Scientist: The target is the DNA mimic protein DMP19 C-terminal domain-containing protein from Paenibacillus: MDKETVWQSIWQKVENDGQSSLNKYERIWLNVDGLIGDVNGGGLISFFYNHGADNYKETIEDLETIGAESAITLVNNIGSMFPDGVPPVNIEERNEIIDSWEHDELNEFFENLDEQFYAIMDDLENKLEPVIAEAIKLADE

The starting antibody Fv, numbered sequentially along its heavy (H:) and light (L:) chains, is: VH: QVQLVESGPGRVKPSQTLSLTCTVSGDSVSTSKYQWNWIRQPAGKELEWIGRIFRKGFTRYNPSLKSRVTISVDRSKNEFSLTLNSVTAADTAVYFCGRNNDDNYIEYWGQGTLVTVSS VL: AIQMTQSPSTLSASVGDRVTITCRASQDVRKLLAWYQQKPGKAPKLLIYDASSLQSGVPTRFSGSGSGTEFTLTISSLQPDDFASYYCQQVFRSGTFGRGTKVEIK

A model of the two together, with the target as the first chain:
Amino acid sequence: MDKETVWQSIWQKVENDGQSSLNKYERIWLNVDGLIGDVNGGGLISFFYNHGADNYKETIEDLETIGAESAITLVNNIGSMFPDGVPPVNIEERNEIIDSWEHDELNEFFENLDEQFYAIMDDLENKLEPVIAEAIKLADE
Amino acid sequence: QVQLVESGPGRVKPSQTLSLTCTVSGDSVSTSKYQWNWIRQPAGKELEWIGRIFRKGFTRYNPSLKSRVTISVDRSKNEFSLTLNSVTAADTAVYFCGRNNDDNYIEYWGQGTLVTVSS
Amino acid sequence: AIQMTQSPSTLSASVGDRVTITCRASQDVRKLLAWYQQKPGKAPKLLIYDASSLQSGVPTRFSGSGSGTEFTLTISSLQPDDFASYYCQQVFRSGTFGRGTKVEIK
Repeated sequence: MDKETVWQSIWQKVENDGQSSLNKYERIWLNVDGLIGDVNGGGLISFFYNHGADNYKETIEDLETIGAESAITLVNNIGSMFPDGVPPVNIEERNEIIDSWEHDELNEFFENLDEQFYAIMDDLENKLEPVIAEAIKLADE
Repeated sequence: QVQLVESGPGRVKPSQTLSLTCTVSGDSVSTSKYQWNWIRQPAGKELEWIGRIFRKGFTRYNPSLKSRVTISVDRSKNEFSLTLNSVTAADTAVYFCGRNNDDNYIEYWGQGTLVTVSS
Repeated sequence: AIQMTQSPSTLSASVGDRVTITCRASQDVRKLLAWYQQKPGKAPKLLIYDASSLQSGVPTRFSGSGSGTEFTLTISSLQPDDFASYYCQQVFRSGTFGRGTKVEIK
């Protein structure tokens, strides 16, 4: 199967049965690609505004699995700002907390984090490639 | 379908403040996962990205304009706006508003509005 | 900031010609590059994203290639509707545009 066909099947599994239906390579691909997409679309803060951070803990685990320590550090800079040191799973609760922050004071800090994430993006994608290859291999079996 | 429409004065005097508004339909400026951009183009010259705003107040500006530029959101009107202080003839341009797509490319553009800086 | 050098600045061509436009980035921008078409008095229209992916509704005579610092837009057989200005944009960071290439009728 080609990469796009496998990717579509991953999304179908999630819609039908939830993320728990994925093997470890499929989950890493989903969560890490989701993080990359959120950062590209709206910077690191968008991961926390969007459904990506519903799976914050799993995403940190998956980054650890591929050895993406720089990405973990950058994501945790924002994740640790939440009252319990981790973002709530509930998106409405999470958005309410972020909306309460002093945006003018944080804007330059978040811009700096985004620039750092962009600088490590190639390395992150290189670490993801073997995972994608394994997910495709297992889909052929 | 997402639509964007620029509005504001066609003429601004030198040293004054240029103010433009982009009215959005088909998406919510304050809750969208996308960024809301201002871009300008002087006659016969290159496109220049001015800046963008995400949600209610996360902004980025072109460094060459940063000292003069403010982009803000009016949630009640579903609009975002551009303020450019201390304008000169060099600020004469067609001004566009735009929204990015999932790959961070500007897919939706307003039709543009000409702003002339002249006495 | 990332500088985008686009060449040529002006290109004279006839209908049916193969047209090639080049864009160079001052830094590695991976594949995070778009090509836009702009006609006079109109907003730019997205043609190519991610260096080589064709936007929906764009004719297949348009193609893009490249990665890193060198990128190419190709029109395989120029049509009357293709006389326009073309811009590249890197979106790796703050969204820098090239200076544009005007494709004119010969």

Colleague: Every structure and binding outcome here is computed, not measured.

Scientist: Would you expect H:F58L to loosen the binder's hold on the target?

Colleague: Yes, the predicted hold loosens greatly. In CDR-H2, H:F58 rests against the target's I45, Y49, H103 and F110. The leucine mutant has no reliable modelled pose, so its contacts are unknown. The starting design remains the reference.

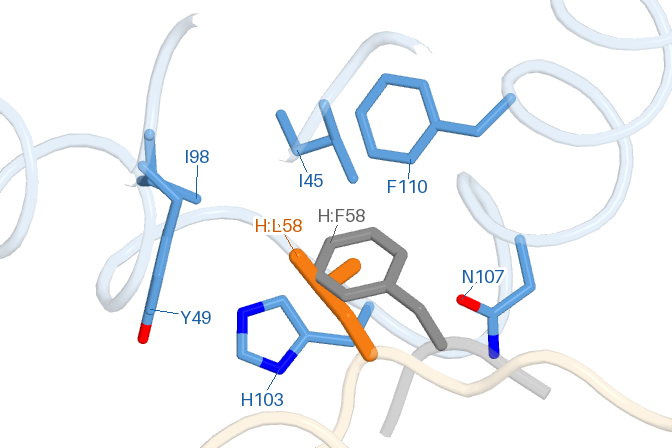
H:F58L near target I45, Y49, H103 and F110, with the old side chain gray, the new one orange and target residues blue. These views use one predicted model apiece and draw its polar contacts as dashes; the text goes by what most predictions agree on, which may be fewer bonds.

Scientist: H:K33N with H:N100S: keep or toss?

Colleague: Keep; predicted binding improves, making this the reference. In CDR-H1, lysine grazes the target's N50, while asparagine grazes Y49 too. Neither side chain at H:100 makes steady contact. Elsewhere, H:R52 gains a hydrogen bond to G41's backbone and H:R55 a salt bridge to D99, while H:R60 loses one to E111. Neither edit can be credited alone.

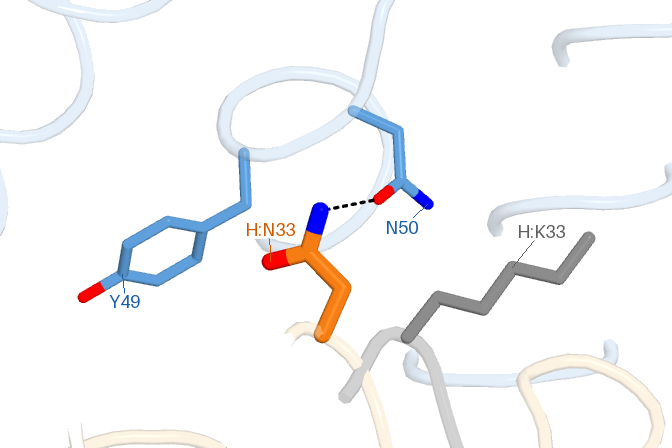
H:K33N beside target Y49 and N50.

Scientist: Does L:S94K sacrifice binding strength?

Colleague: No, computed strength improves. This CDR-L3 serine has no lasting contact, whereas lysine forms salt bridges with the target's E111 and E115. Its length and positive charge probably suit that acidic helix face. This mutant becomes the reference, carrying all three edits.

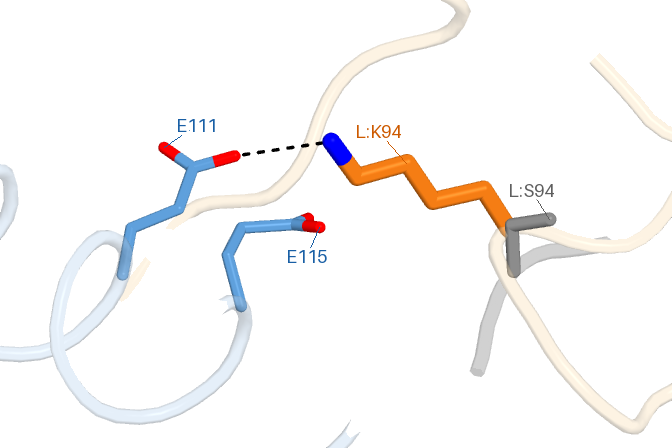
L:S94K with target E111 and E115.

Scientist: Does H:D102N with L:F92P strengthen binding?

Colleague: No, predicted binding gets much weaker. H:D102 in CDR-H3 only brushes the target, and asparagine adds a hydrogen bond to N50. But proline gives up L:F92's packing against N40 and M121, barely reaching N40, and L:K94 loses its E111 salt bridge. Proline may distort CDR-L3, though the pair hides each edit's share. Both are dropped.

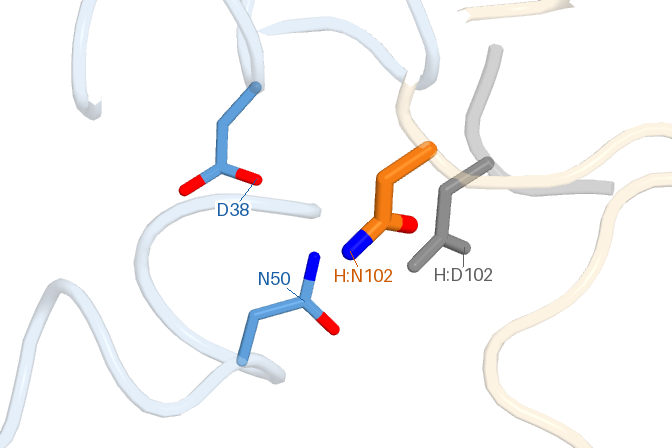
H:D102N near target D38 and N50.

Scientist: Is the L:V29I mutant a stronger binder than the reference, or a weaker one?

Colleague: A weaker one, as modelled, so valine stays. Neither residue at this CDR-L1 position holds a target contact. L:F92 slips off M121, but the contacts offer no clear explanation.

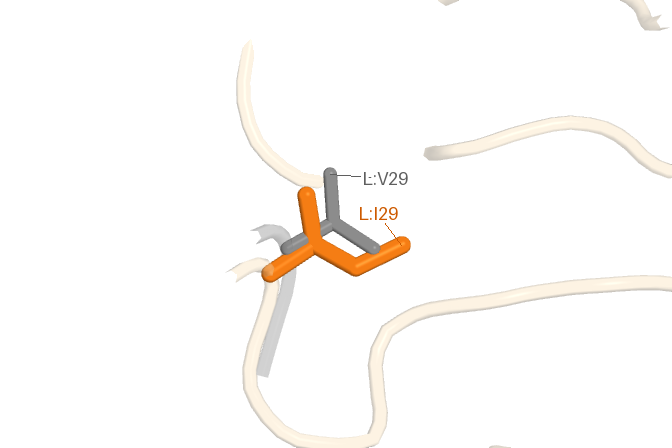
L:V29I, with no target residue close enough to draw.

Scientist: Would you expect H:F58L to loosen the hold of the current reference?

Colleague: Yes, the predicted hold is far looser. This time leucine lies against the same I45, Y49, H103 and F110, while H:R60 loses a hydrogen bond to N107. Reaching the same neighbours evidently isn't enough: a broad, flat ring probably fills this hydrophobic patch better.

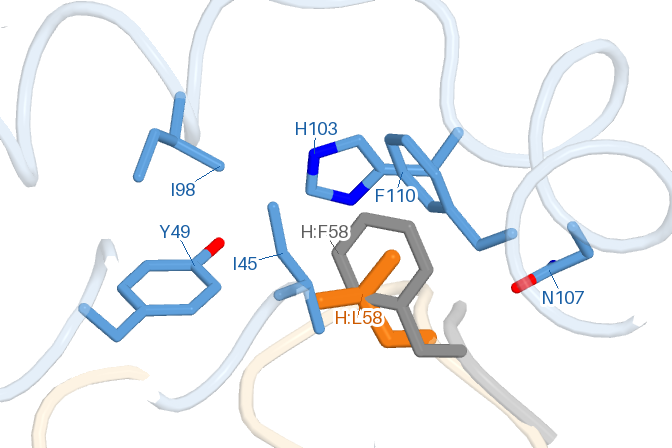
H:F58L among target I45, Y49, H103 and F110.

Scientist: H:D102G with L:R93Y: keep or toss?

Colleague: Toss; computed binding worsens. Glycine replaces glancing contacts with a backbone hydrogen bond to the target's G41. Tyrosine still packs against Y118 and adds packing and a hydrogen bond with E115, but loses arginine's bond to Y118's backbone. Removing positive charge near acidic residues could cost something, as could a floppier CDR-H3.

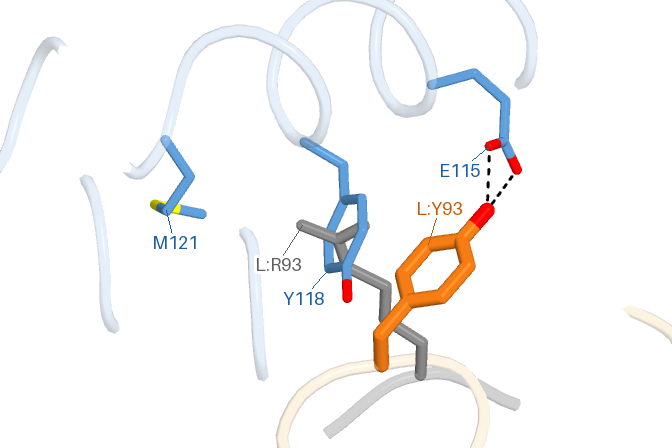
L:R93Y beside target E115, Y118 and M121.

Scientist: Does L:R30N sacrifice binding strength?

Colleague: Yes, predicted strength drops. From CDR-L1, arginine forms salt bridges with the target's D122 and E125. Asparagine, shorter and neutral, only skims E125. The lost charge pairing is the likely cause, and arginine stays.

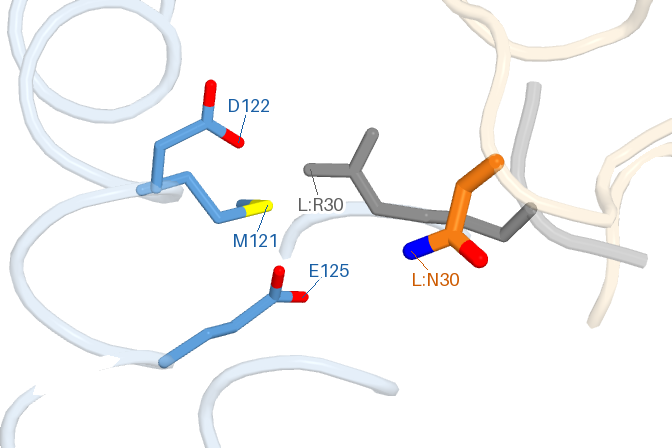
L:R30N facing target M121, D122 and E125.

Scientist: Does L:F92V strengthen binding?

Colleague: No, modelled binding gets weaker. Phenylalanine spans the target's N40 and M121, while valine hardly reaches N40. H:N104 and L:R93 also lose hydrogen bonds to the backbones of G41 and Y118. Like proline earlier, valine seems too small here.

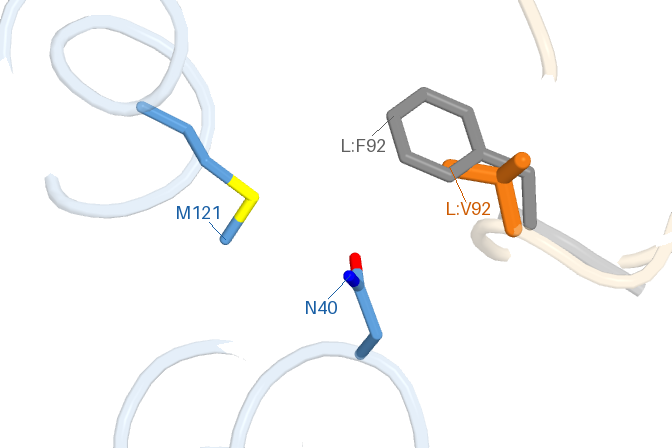
L:F92V near target N40 and M121.

Scientist: Which describes H:F58I with H:T59V: stronger than the reference, or weaker?

Colleague: Far weaker, by prediction. Isoleucine keeps the target's I45, Y49 and H103 but misses F110. Valine retains the backbone hydrogen bond to N107 and packs against it, but lacks threonine's hydroxyl for the second bond. Both changes may contribute, although the leucine mutants suggest that losing the ring could suffice.

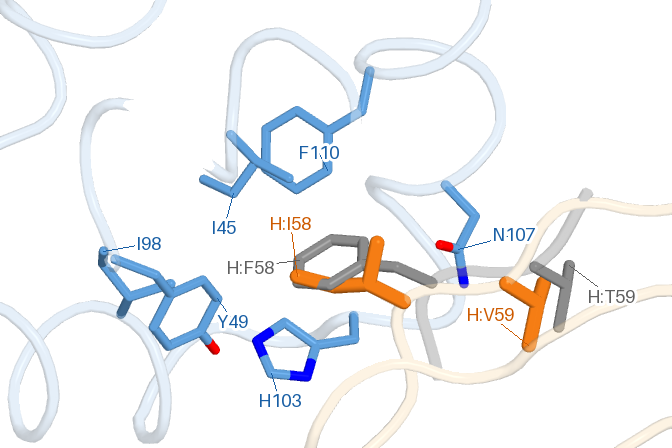
H:F58I and H:T59V by target I45, Y49, H103, N107 and F110.

Scientist: Would you expect H:F58D to loosen the hold?

Colleague: Yes, it loosens sharply in the prediction. Aspartate trades the ring's packing for faint contacts and loses F110 altogether, while H:F54 comes off I45. A short, charged side chain probably leaves the patch unfilled and is costly to shield from water.

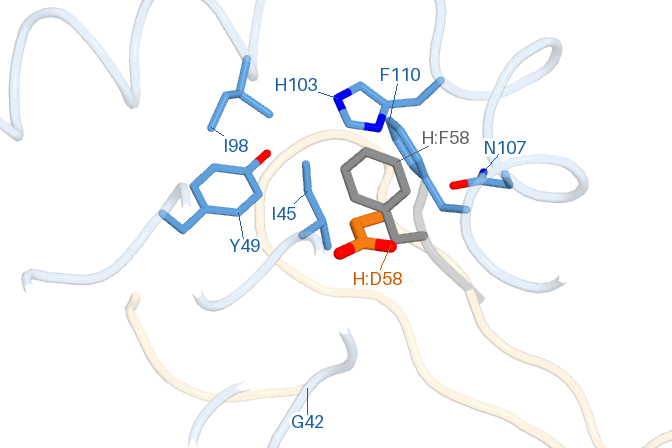
H:F58D amid target I45, Y49, H103 and F110.

Scientist: H:R55G: keep or toss?

Colleague: Either; predicted binding is about the same, so the reference stands. This CDR-H2 arginine packs against the target's Y49, hydrogen-bonds to N95 and pairs with D99. Glycine merely brushes Y49, but neighbouring H:K56 picks up N95 and the D99 salt bridge, which may compensate.

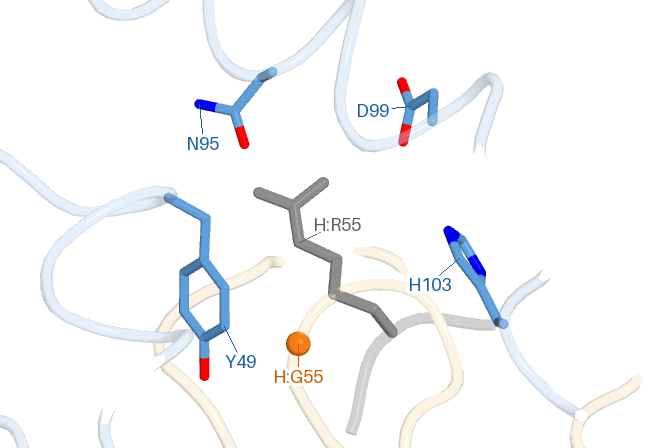
H:R55G near target Y49, N95 and D99.

Scientist: Does H:N104D sacrifice binding strength?

Colleague: Yes, a great deal of computed strength. This CDR-H3 asparagine hydrogen-bonds to the backbone of the target's N40 and G41. Aspartate still lies against G41 but makes neither bond, and L:F92 loses its packing. Despite its similar shape, aspartate cannot donate to backbone carbonyls, which plausibly explains the loss.

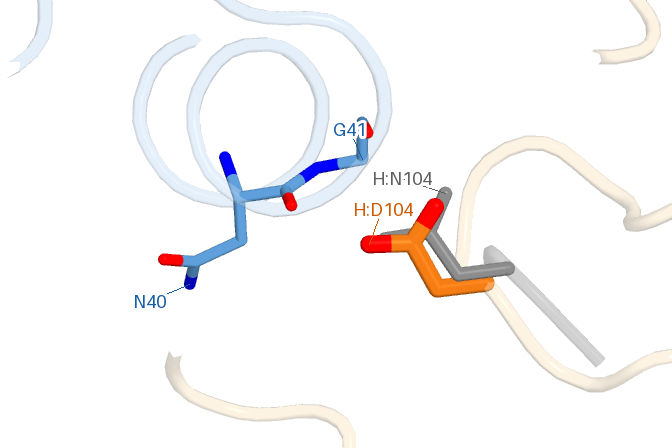
H:N104D with target N40 and G41.

Scientist: Does H:Q35T strengthen binding?

Colleague: No, predicted binding gets much weaker. Glutamine reaches from CDR-H1 to hydrogen-bond with the backbone of the target's G41, whereas threonine makes no stable contact. It is polar too, but apparently too short.

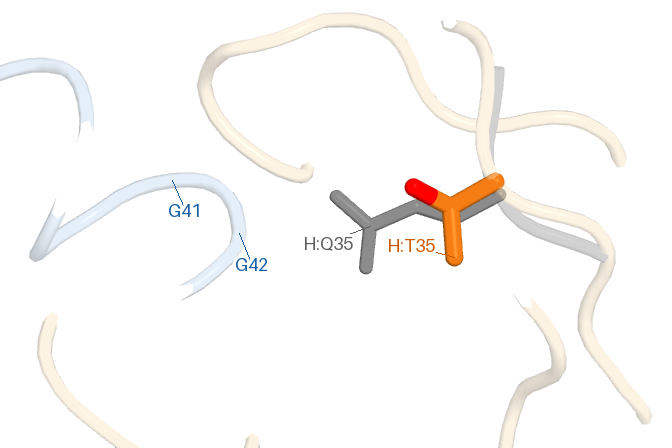
H:Q35T near target G41 and G42.

Scientist: Is the H:K56F mutant stronger than the reference, or weaker?

Colleague: Stronger, as modelled, and it becomes the reference. This CDR-H2 lysine packs against the target's D99 and H103 and hydrogen-bonds to D99's backbone. Phenylalanine gives up that bond but extends the packing to Y49, N95 and I98. Covering this partly hydrophobic surface seems to outweigh the lost charge, even with H:R55's D99 salt bridge gone too.

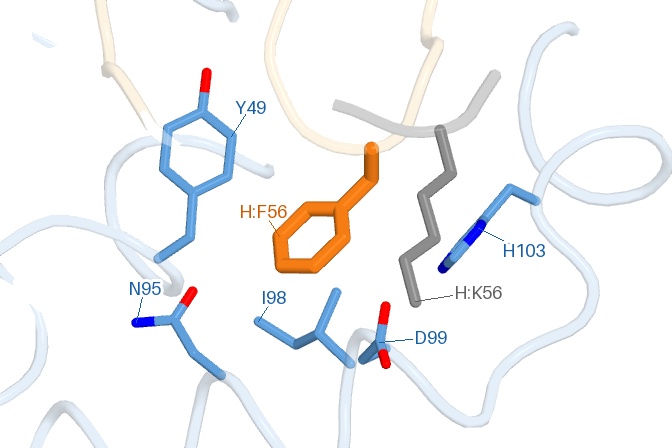
H:K56F against target Y49, N95, I98, D99 and H103.

Scientist: Would you expect H:F58Y with L:L32Q to loosen the hold?

Colleague: Yes, the predicted loss is large. Tyrosine keeps the target's I45, N107 and F110 and hydrogen-bonds to D114, but leaves H103. In CDR-L1, glutamine gives up leucine's packing against N40. The hydroxyl may shift the ring, or the N40 contact may matter; this mutant cannot separate the two.

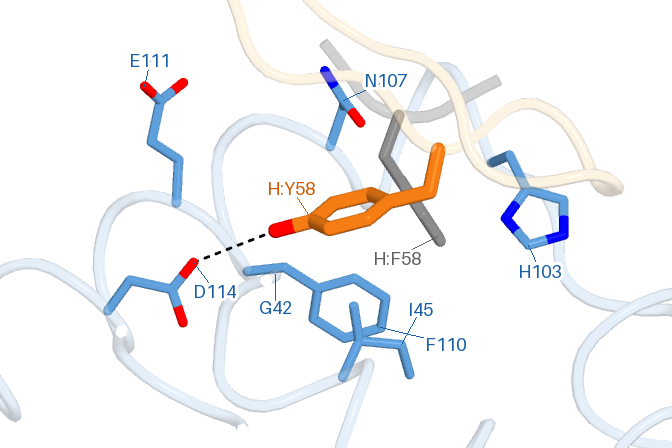
H:F58Y among target I45, H103, N107, F110 and D114.

Scientist: H:R60N: keep or toss?

Colleague: Toss; computed binding worsens greatly. This CDR-H2 arginine hydrogen-bonds to the target's N107, lies along E111 and forms a salt bridge with D114. Asparagine keeps none of these, presumably lacking both the reach and the charge.

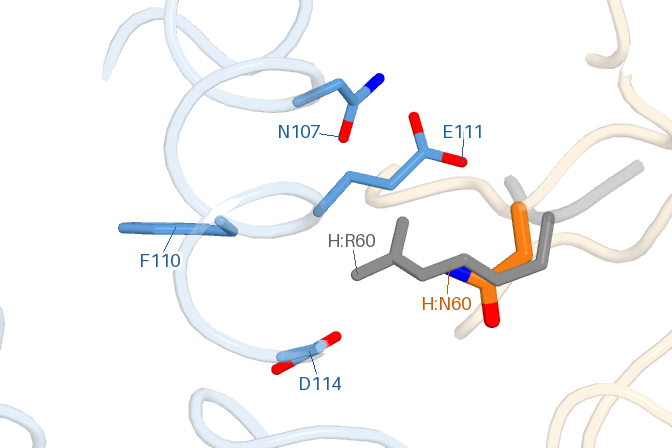
H:R60N near target N107, E111 and D114.

Scientist: Which design is best overall?

Colleague: The one carrying H:K33N, H:N100S, L:S94K and H:K56F. It has a confidently modelled interface and is predicted to bind far better than the starting design.

Its sequence is: VH: QVQLVESGPGRVKPSQTLSLTCTVSGDSVSTSNYQWNWIRQPAGKELEWIGRIFRFGFTRYNPSLKSRVTISVDRSKNEFSLTLNSVTAADTAVYFCGRSNDDNYIEYWGQGTLVTVSS VL: AIQMTQSPSTLSASVGDRVTITCRASQDVRKLLAWYQQKPGKAPKLLIYDASSLQSGVPTRFSGSGSGTEFTLTISSLQPDDFASYYCQQVFRKGTFGRGTKVEIK

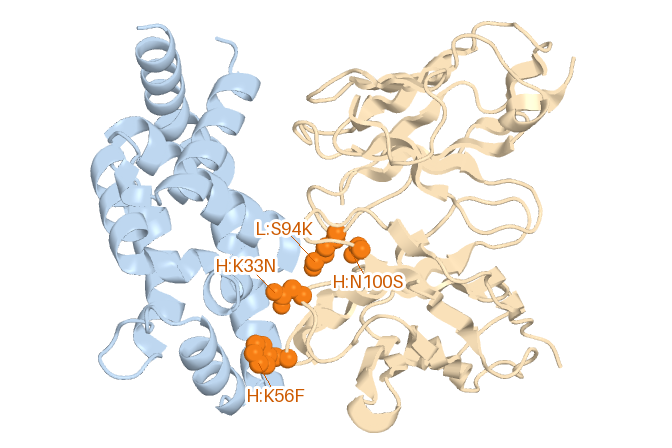
The whole final complex, with the target pale blue, the binder pale orange and side chains that differ from the start as orange spheres.

Scientist: What does this target want from a binder?

Colleague: The predictions favor aromatic rings on its hydrophobic patch: H:F58 against I45, H103 and F110, and H:F56 against Y49, I98 and H103. Every mutant replacing H:F58 fares far worse, though tyrosine and isoleucine appear only alongside other edits.

Along the acidic helix, they favor long, positive side chains: H:R60 for D114, L:K94 for E111 and E115, and L:R30 for D122 and E125. Charge is not needed everywhere, since H:R55 appears dispensable with lysine next door.

Around the target's N40 and G41, they favor amides that reach the backbone, H:Q35 and H:N104, with bulky L:F92 against N40. The changes to avoid are shrinking H:F58 or L:F92, swapping those positive side chains for short neutral ones, shortening H:Q35, and putting an acid at H:58 or H:104.